# Tuning an antibody against a DUF503 protein

A lone cysteine sits on a helix of our target, a DUF503 domain-containing protein from unclassified Candidatus Aminicenantes. Our binder, an antibody Fv, covers that helix along with neighbouring strands and loops.

Target sequence: MVIGLLALEIFLPYSQSLKDKRKVLNTLRDRVHSRFNAAFAELDYQDKWQRSRIGIVTLNSQKGVVDQVLQKICRDVEENLEGEIILSEFHYF

Starting antibody: VH: EVQLVESGGGLVQPGGSLKLSCAASGFTSSNGLMNWVRQAPGKGLEWVARIIYDDSETDTYYADSVKDRFTISRDDSKNTAYLQMNNLKTEDTAVYYCARPGFKGKKSHLYWGQGTLVTVSS VL: QTVVTQEPSLTVSPGGTVTLTCGSSTGEVIFPYSQNWVQQKPGQAPRGLIGSRRNPDSGTPARFSGSLLGGKAALTLSGVQPEDEAEYYCLLRVGYNQVFGGGTKLTVL

The predicted pose of the binder on its target:
Amino acid sequence: MVIGLLALEIFLPYSQSLKDKRKVLNTLRDRVHSRFNAAFAELDYQDKWQRSRIGIVTLNSQKGVVDQVLQKICRDVEENLEGEIILSEFHYF
Amino acid sequence: EVQLVESGGGLVQPGGSLKLSCAASGFTSSNGLMNWVRQAPGKGLEWVARIIYDDSETDTYYADSVKDRFTISRDDSKNTAYLQMNNLKTEDTAVYYCARPGFKGKKSHLYWGQGTLVTVSS
Amino acid sequence: QTVVTQEPSLTVSPGGTVTLTCGSSTGEVIFPYSQNWVQQKPGQAPRGLIGSRRNPDSGTPARFSGSLLGGKAALTLSGVQPEDEAEYYCLLRVGYNQVFGGGTKLTVL
């Protein structure tokens, strides 16, 4: 059994309220939930308009499958984010 | 039209200091991210520093080779970024570029200035 | 400490196909590492080719594409033109820092 965590810090230069950020995060979460077997949560910067730390978790019997899923999610976030990923971390347990 | 213009380069002796400027125009947001990148004569590109700024905070990041000697900052208008270079060494001789991503919807573009030359020589 | 490695030089004929690679000393290259490819012609400032959105930058010819290949970032040029002769750098995100590869000198003969 392998559990994978993708942690992303993102910068949202065009977000001008918590409502703006929530809309961005809800879109990302909904995309992840509809396309992948993964959980999604904001882990830090809840009170900041232009910053967020996001955690995405999945599991499988094989590390290769977990890694491929997390890489695809990371690609999807990067392609659909009006902003910048400033830190990405991959953790396996 | 997006434009980045570097200035402040010149000749300085080892141990000296210089302050570079990067003036930005044509970007649609006052929140931003800007990089300093350098290129020694006949060498490749080397990332130097990054500043991320918005209405409430500023974060800075540095390459190990310049940490504690260089300081990146910005003016109050957020249109100009600075690179304060202290205790300069001959290996700091390079053309210094500023580079900044711009975002429009799901697209990005990495904008570059034309560079300013810093020569550190006795 | 992280070293980003590119082929020092490559040669391709006009109309040919070439793939430049970009590897990291600390492990396999994964997204989002593969998004920044930069072109520099002699005597000129660098120019962005492939950004973080996989879309070519404005003005980047369609013959340029970015991908992952065998645990490395890859830039493929299909139907190479003489004006593609240049030095090509990849830029990878490493923690909060960014690290350029050493550059690939592409010669078109």
């Amino acid at each position: 059994m392998v559990i994978g965590l993708l942690a992303l810090e993102i910068f949202l230069p065009y977000s001008q309220s918590l409502k703006d950020k929530r809309k961005v995060l809800n879109t990302l979460r909904d995309r992840v939930h509809s396309r992948f077997n993964a959980a999604f949560a904001e882990l830090d910067y809840q009170d900041k308009w232009q910053r967020s730390r996001i955690g995405i978790v999945t599991l499988n019997s094989q590390k290769g499958v977990v890694d491929q899923v997390l890489q695809k999610i990371c690609r999807d976030v990067e392609e659909n984010l009006e902003g910048e990923i400033i830190l990405s971390e991959f953790h396996y347990f | 039209e997006v434009q980045l213009v570097e200035s402040g380069g010149g000749l300085v002796q080892p141990g000296g200091s210089l302050k570079l400027s990067c003036a930005a125009s044509g970007f649609t947001s006052s929140n931003g991210l800007m990089n300093w990148v350098r290129q020694a004569p006949g060498k490749g590109l080397e990332w130097v520093a990054r500043i991320i700024y918005d209405d409430s905070e500023t974060d800075t990041y540095y390459a190990d080779s310049v940490k504690d000697r260089f300081t990146i900052s910005r003016d109050d208008s957020k249109n100009t970024a600075y690179l304060q270079m202290n205790n300069l060494k001959t290996e700091d001789t390079a053309v210094y570029y500023c580079a900044r991503p711009g975002f429009k919807g799901k697209k990005s573009h990495l904008y570059w200035g034309q560079g300013t030359l810093v020569t550190v020589s006795s | 400490q992280t070293v980003v490695t590119q082929e020092p030089s490559l040669t391709v004929s006009p109309g040919g196909t070439v793939t430049l690679t970009c590897g990291s000393s600390t492990g396999e290259v994964i997204f989002p590492y593969s998004q920044n490819w930069v072109q520099q012609k002699p005597g000129q400032a660098p120019r962005g080719l492939i950004g973080s959105r996989r879309n070519p930058d404005s003005g980047t010819p369609a013959r340029f594409s970015g991908s992952l290949l065998g645990g490395k970032a890859a830039l493929t040029l299909s139907g190479v033109q003489p004006e593609d002769e240049a030095e090509y750098y990849c830029l990878l995100r490493v923690g909060y820092n960014q690290v350029f590869g050493g550059g690939t000198k592409l010669t078109v003969l």

Every structure and binding effect here is computed rather than measured, reflecting how a structure prediction model judges the interface. Antibody residues carry H: (heavy) or L: (light) and are numbered sequentially along each chain; target residues have no prefix. Each mutant is built on, and compared with, the best design so far, called the reference.

Mutant 1. Q: What happens with glutamate in place of L:Phe31 (CDR-L1) and aspartate in place of L:Ser52 (CDR-L2)? A: Predicted affinity is lower, so the reference stays. The phenylalanine rests against Arg75 and the serine against Glu78, while neither replacement holds a firm contact. Lost packing or charge repulsion could be responsible, but the swaps are not tested separately.

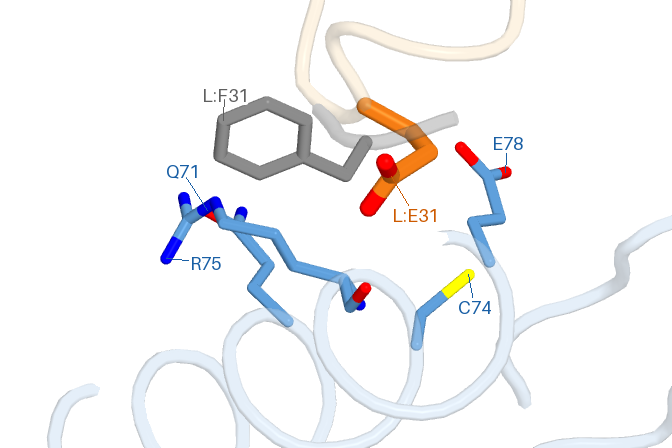
Glutamate (orange) in place of L:Phe31 (gray), with the target's Gln71, Cys74, Arg75 and Glu78 in blue. The close-ups each come from a single predicted structure, whose polar contacts are dashed; the text goes by what most predictions agree on, which may be fewer bonds.

Mutant 2. Q: What about glycine in place of L:Pro32, in CDR-L1? A: This is predicted to be beneficial and becomes the reference. Proline leans on Cys74 and Glu78, whereas glycine's backbone hydrogen-bonds to Glu78 and Ser88. Removing the ring frees a backbone NH and probably lets the loop settle into a bonding position.

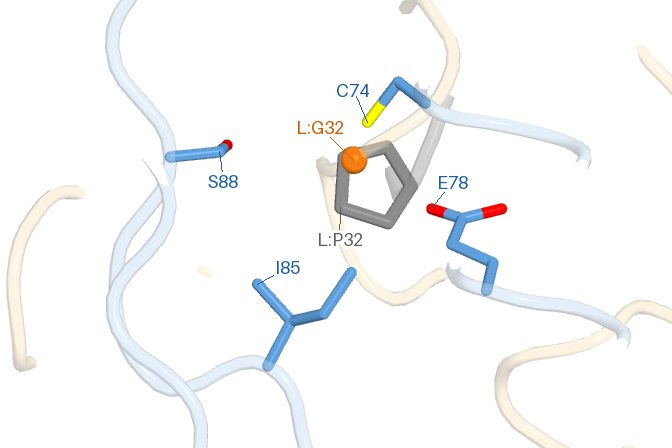
Glycine in place of L:Pro32, with the target's Cys74, Glu78, Ile85 and Ser88.

Mutant 3. Q: How do tyrosines fare in place of H:Phe103 (CDR-H3) and L:Phe31? A: The pair brings a predicted gain and is carried forward. Both rings keep their packing and acquire a hydroxyl. H:Tyr103 adds contact with Glu82 and a hydrogen bond to Glu84, while L:Tyr31 hydrogen-bonds to Arg75. Either swap, or both, could account for the gain.

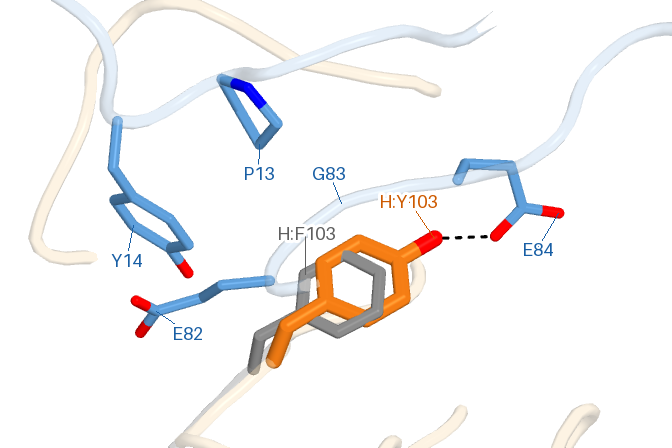
Tyrosine in place of H:Phe103, with the target's Pro13, Tyr14, Glu82, Gly83 and Glu84.

Mutant 4. Q: What follows from glutamine in place of H:Ser56 (CDR-H2) and phenylalanine in place of L:Ile30 (CDR-L1)? A: The mutant ranks about level and is not kept. Serine only grazes Lys48, whereas glutamine lies against it and bonds to the backbone of Asp47 and Trp49. Phenylalanine keeps isoleucine's contact with Gln71 but loses Phe90, so the effects may cancel.

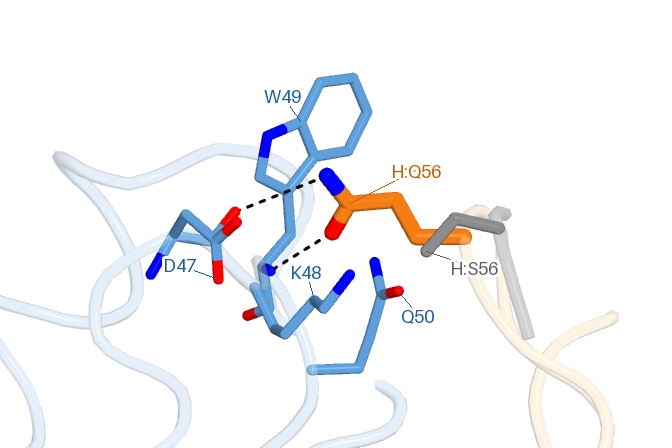
Glutamine in place of H:Ser56, with the target's Asp47, Lys48, Trp49 and Gln50.

Mutant 5. Q: What does asparagine do in place of L:Tyr31? A: It is predicted to be neutral, and tyrosine stays. The hydrogen bond to Arg75 goes, but asparagine still meets Cys74 and Arg75, and its backbone bonds to Gln71. A ring is apparently optional here.

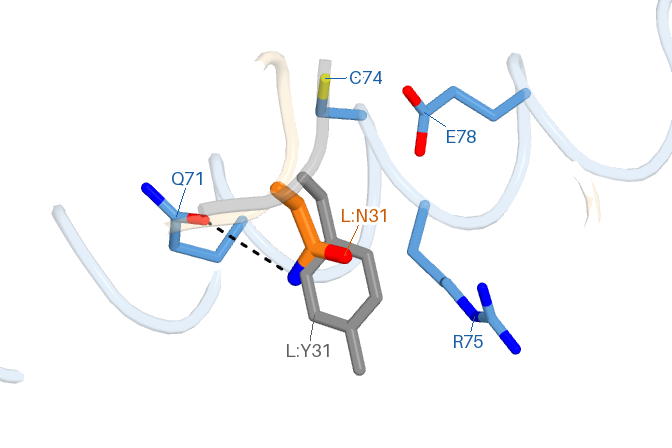
Asparagine in place of L:Tyr31, with the target's Gln71, Cys74, Arg75 and Glu78.

Mutant 6. Q: And asparagine in place of L:Ser34, in CDR-L1? A: Predicted affinity is higher, making this the reference. Serine merely brushes Glu78, Glu84 and Ile85, while asparagine hydrogen-bonds to the backbone of Ile85. Its longer side chain seems to supply the reach this strand requires.

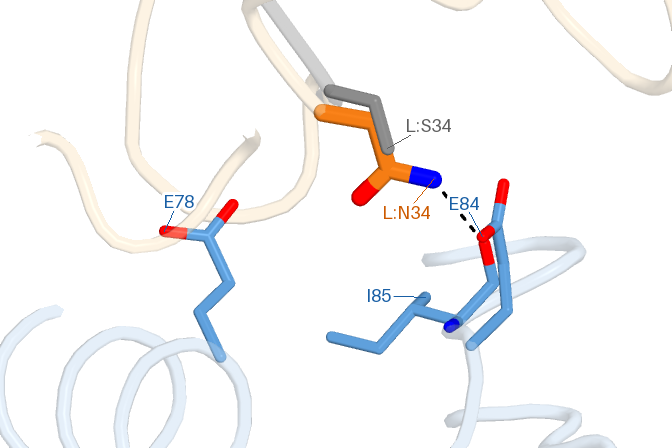
Asparagine in place of L:Ser34, with the target's Glu78, Glu84 and Ile85.

Mutant 7. Q: How does serine fare in place of H:Thr58, in CDR-H2? A: Predicted binding is essentially unchanged, and the reference stands. Neither residue engages the target consistently. CDR-H1 rearranges its contacts with Pro13, with no evident net effect.

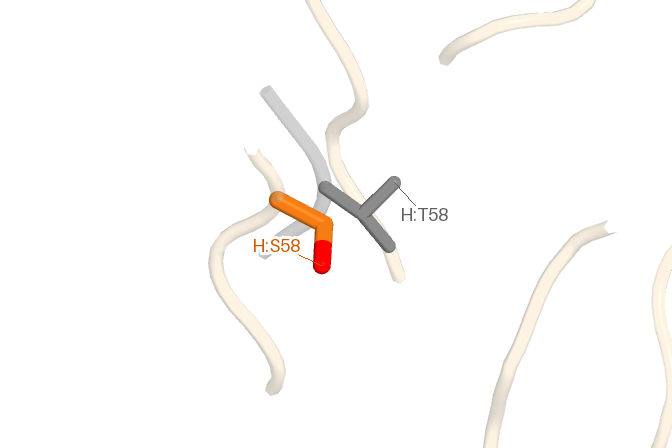
Serine in place of H:Thr58, with no target residue near enough to draw.

Mutant 8. Q: What about serine in place of H:Asn31 and tyrosine in place of H:Gly32, both in CDR-H1? A: Together they are predicted to be neutral and are left behind. Serine gives up asparagine's bond to Pro13, keeps Gln50 and picks up Phe11. Despite its bulk, tyrosine only skims Phe11, as glycine does.

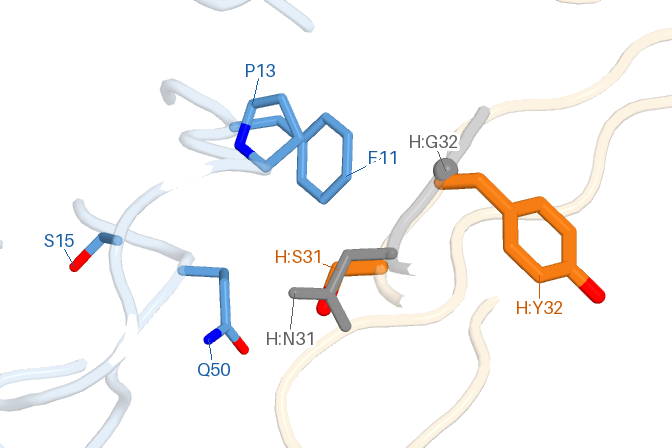
Serine in place of H:Asn31 and tyrosine in place of H:Gly32, with the target's Phe11, Pro13, Ser15 and Gln50.

Mutant 9. Q: What does glutamine do in place of L:Tyr31? A: It makes a poorer predicted binder, so tyrosine remains. The ring lies along Gln71, Cys74, Arg75 and Glu78, but glutamine finds no lasting partner. Staying against the helix may be what counts: phenylalanine, tyrosine and asparagine manage it, while the more flexible glutamate and glutamine do not.

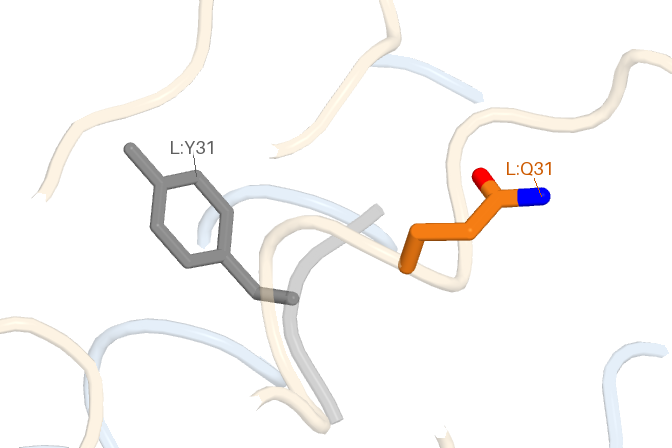
Glutamine in place of L:Tyr31, with the old binder overlaid on the new pose and no target residue near enough to draw.

Mutant 10. Q: What happens with alanine in place of H:Tyr53 (CDR-H2) and arginine in place of H:Pro101 (CDR-H3)? A: The ranking hardly moves, and neither is adopted. Tyrosine and alanine both just graze Phe11. Proline is at the fringe of Glu84, and arginine, despite its complementary charge, forms no stable contact.

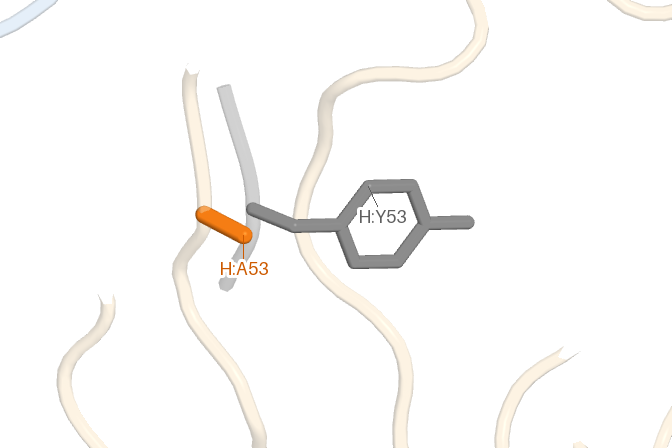
Alanine in place of H:Tyr53, with no target residue within drawing range.

Mutant 11. Q: How does asparagine fare in place of H:Ile52, in CDR-H2? A: The predicted loss is large, and isoleucine stays. Isoleucine nestles among Phe11, Arg51 and Ile86, whereas asparagine loses Phe11 and scarcely reaches the others. A polar amide probably suits this largely hydrophobic patch poorly.

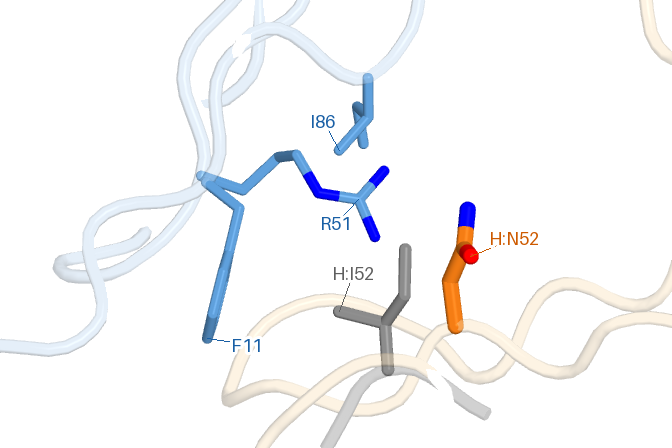
Asparagine in place of H:Ile52, with the target's Phe11, Arg51 and Ile86.

Mutant 12. Q: What about alanine in place of H:Tyr53 on its own? A: It ranks alongside the reference, which is retained. Both side chains make only glancing contact around Phe11, suggesting that this ring contributes little to the interface.

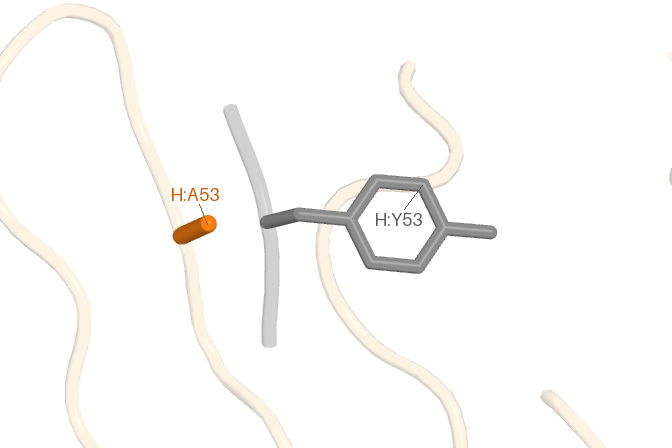
Alanine alone in place of H:Tyr53, with no target residue near enough to draw.

Mutant 13. Q: What follows from tryptophan in place of L:Tyr96, in CDR-L3? A: It is predicted to be strongly deleterious and is dropped. Both rings sit against Glu9 and Leu87, but only tyrosine hydrogen-bonds to Glu9. The missing hydroxyl is a likely cause, though extra bulk may also matter.

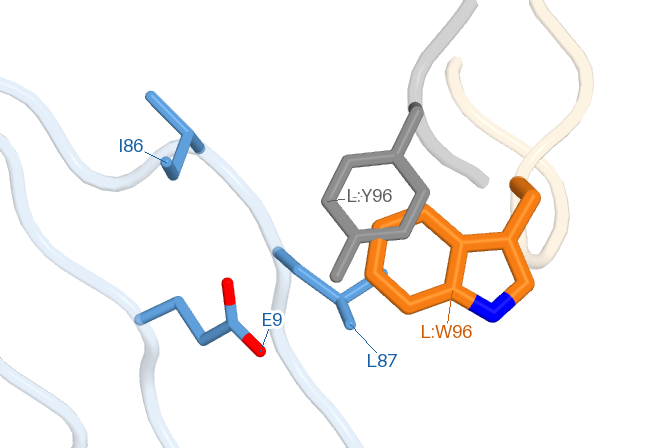
Tryptophan in place of L:Tyr96, with the target's Glu9, Ile86 and Leu87.

Mutant 14. Q: What happens with aspartate in place of H:Ile52 and glycine in place of H:Asp55, both in CDR-H2? A: The mutant ranks far lower, leaving the reference as it is. The new aspartate forms a salt bridge with Arg51 but forfeits isoleucine's packing. Glycine loses contact with Trp49 and hydrogen bonding to Gln50. Either loss may contribute, and the salt bridge evidently cannot compensate.

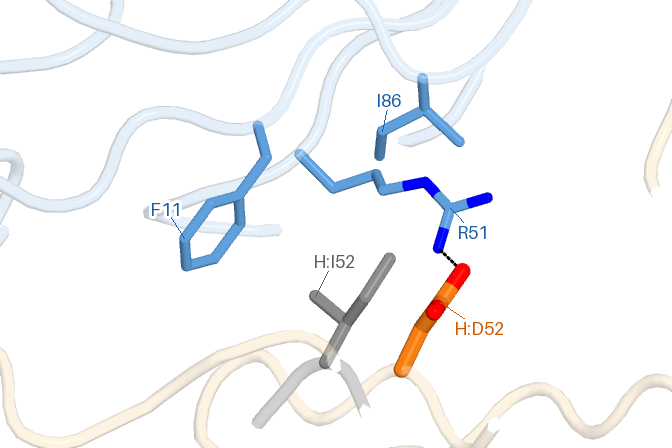
Aspartate in place of H:Ile52, with the target's Phe11, Arg51 and Ile86.

Mutant 15. Q: And arginine in place of H:Lys106, in CDR-H3? A: Predicted affinity is about the same, so lysine stays. Both residues hover at the edge of Glu79 and Asn80, and neither turns its positive charge into a salt bridge.

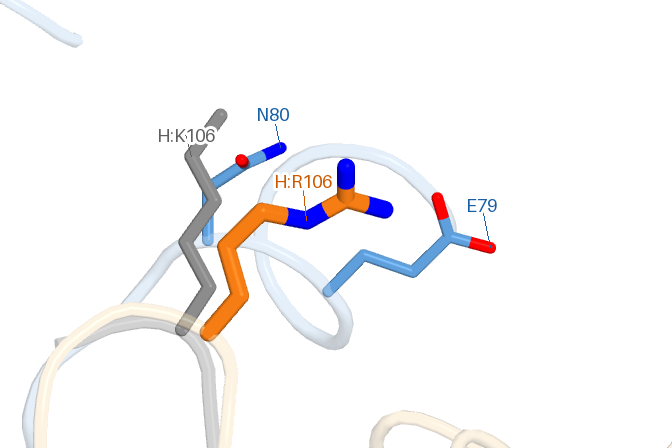
Arginine in place of H:Lys106, with the target's Glu79 and Asn80.

Mutant 16. Q: What does asparagine do in place of L:Gly32? A: It gives a much poorer predicted binder, and glycine is retained. The backbone bonds to Glu78 and Ser88 vanish, leaving only a faint touch on Glu78. Since proline also trails glycine, this position may need glycine's small size or backbone freedom.

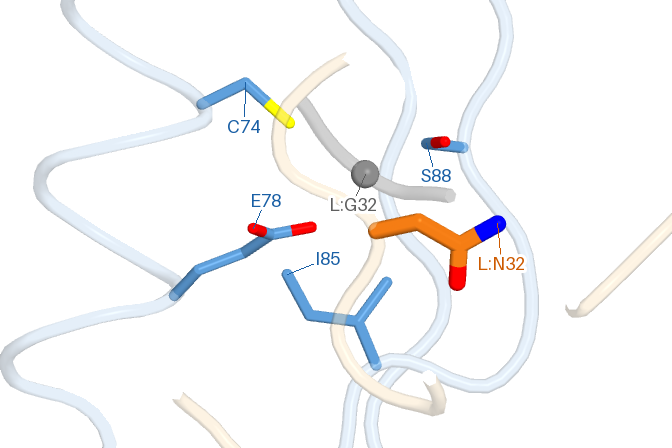
Asparagine in place of L:Gly32, with the target's Cys74, Glu78, Ile85 and Ser88.

Mutant 17. Q: How does asparagine fare in place of L:Arg54, in CDR-L2? A: The result is a predicted loss, so arginine stays. Arginine forms salt bridges with Glu78 and Glu79, while asparagine makes no consistent contact. It presumably lacks both the length and the charge for this acidic stretch of helix.

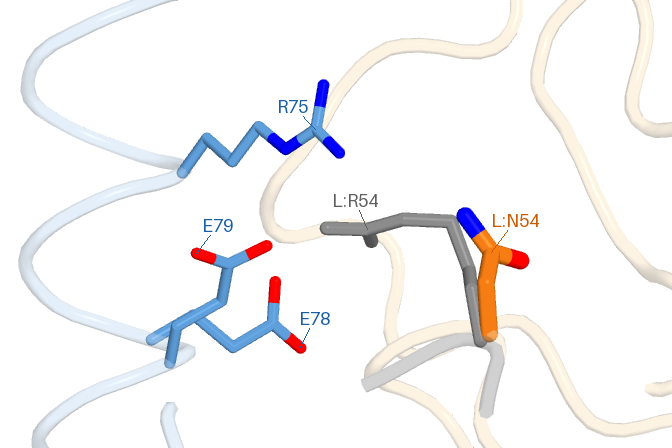
Asparagine in place of L:Arg54, with the target's Arg75, Glu78 and Glu79.

The best design overall is mutant 6, which ranks far higher than the start and has a confidently predicted interface. It carries glycine in place of L:Pro32, tyrosines in place of H:Phe103 and L:Phe31, and asparagine in place of L:Ser34.

Final antibody: VH: EVQLVESGGGLVQPGGSLKLSCAASGFTSSNGLMNWVRQAPGKGLEWVARIIYDDSETDTYYADSVKDRFTISRDDSKNTAYLQMNNLKTEDTAVYYCARPGYKGKKSHLYWGQGTLVTVSS VL: QTVVTQEPSLTVSPGGTVTLTCGSSTGEVIYGYNQNWVQQKPGQAPRGLIGSRRNPDSGTPARFSGSLLGGKAALTLSGVQPEDEAEYYCLLRVGYNQVFGGGTKLTVL

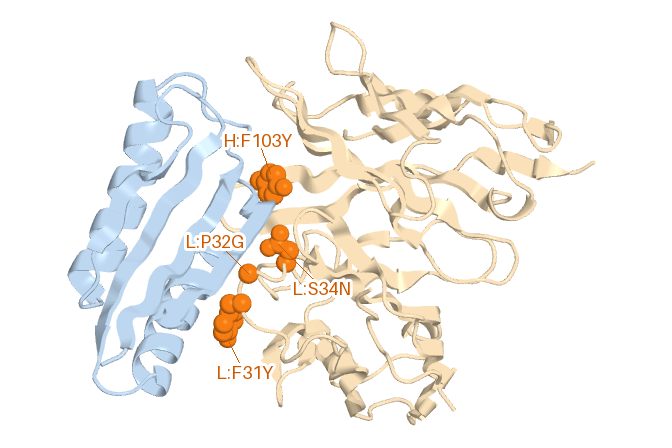
The final complex, with the target pale blue, the antibody pale orange and side chains that differ from the start as orange spheres.

So what does this target want? Along its strands, the predictions favor a hydrophobic side chain like H:Ile52 over Phe11 and Ile86, the hydroxyl of L:Tyr96 at Glu9, and the amide of L:Asn34 at the backbone of Ile85. Along the helix, they favor tiny L:Gly32, long and positive L:Arg54, and a residue that stays against Cys74 and Arg75, as L:Tyr31 does. Aromatic H:Tyr103 spans the loops around Tyr14 and Gly83, although its swap is only tested in a pair.

Swaps at loosely engaged positions such as H:Tyr53, H:Thr58 and H:Lys106 make little predicted difference. The ones to avoid, by these predictions, are polar residues in place of H:Ile52, larger residues in place of L:Gly32, tryptophan in place of L:Tyr96, glutamine and possibly glutamate in place of L:Tyr31, and a short, neutral side chain in place of L:Arg54.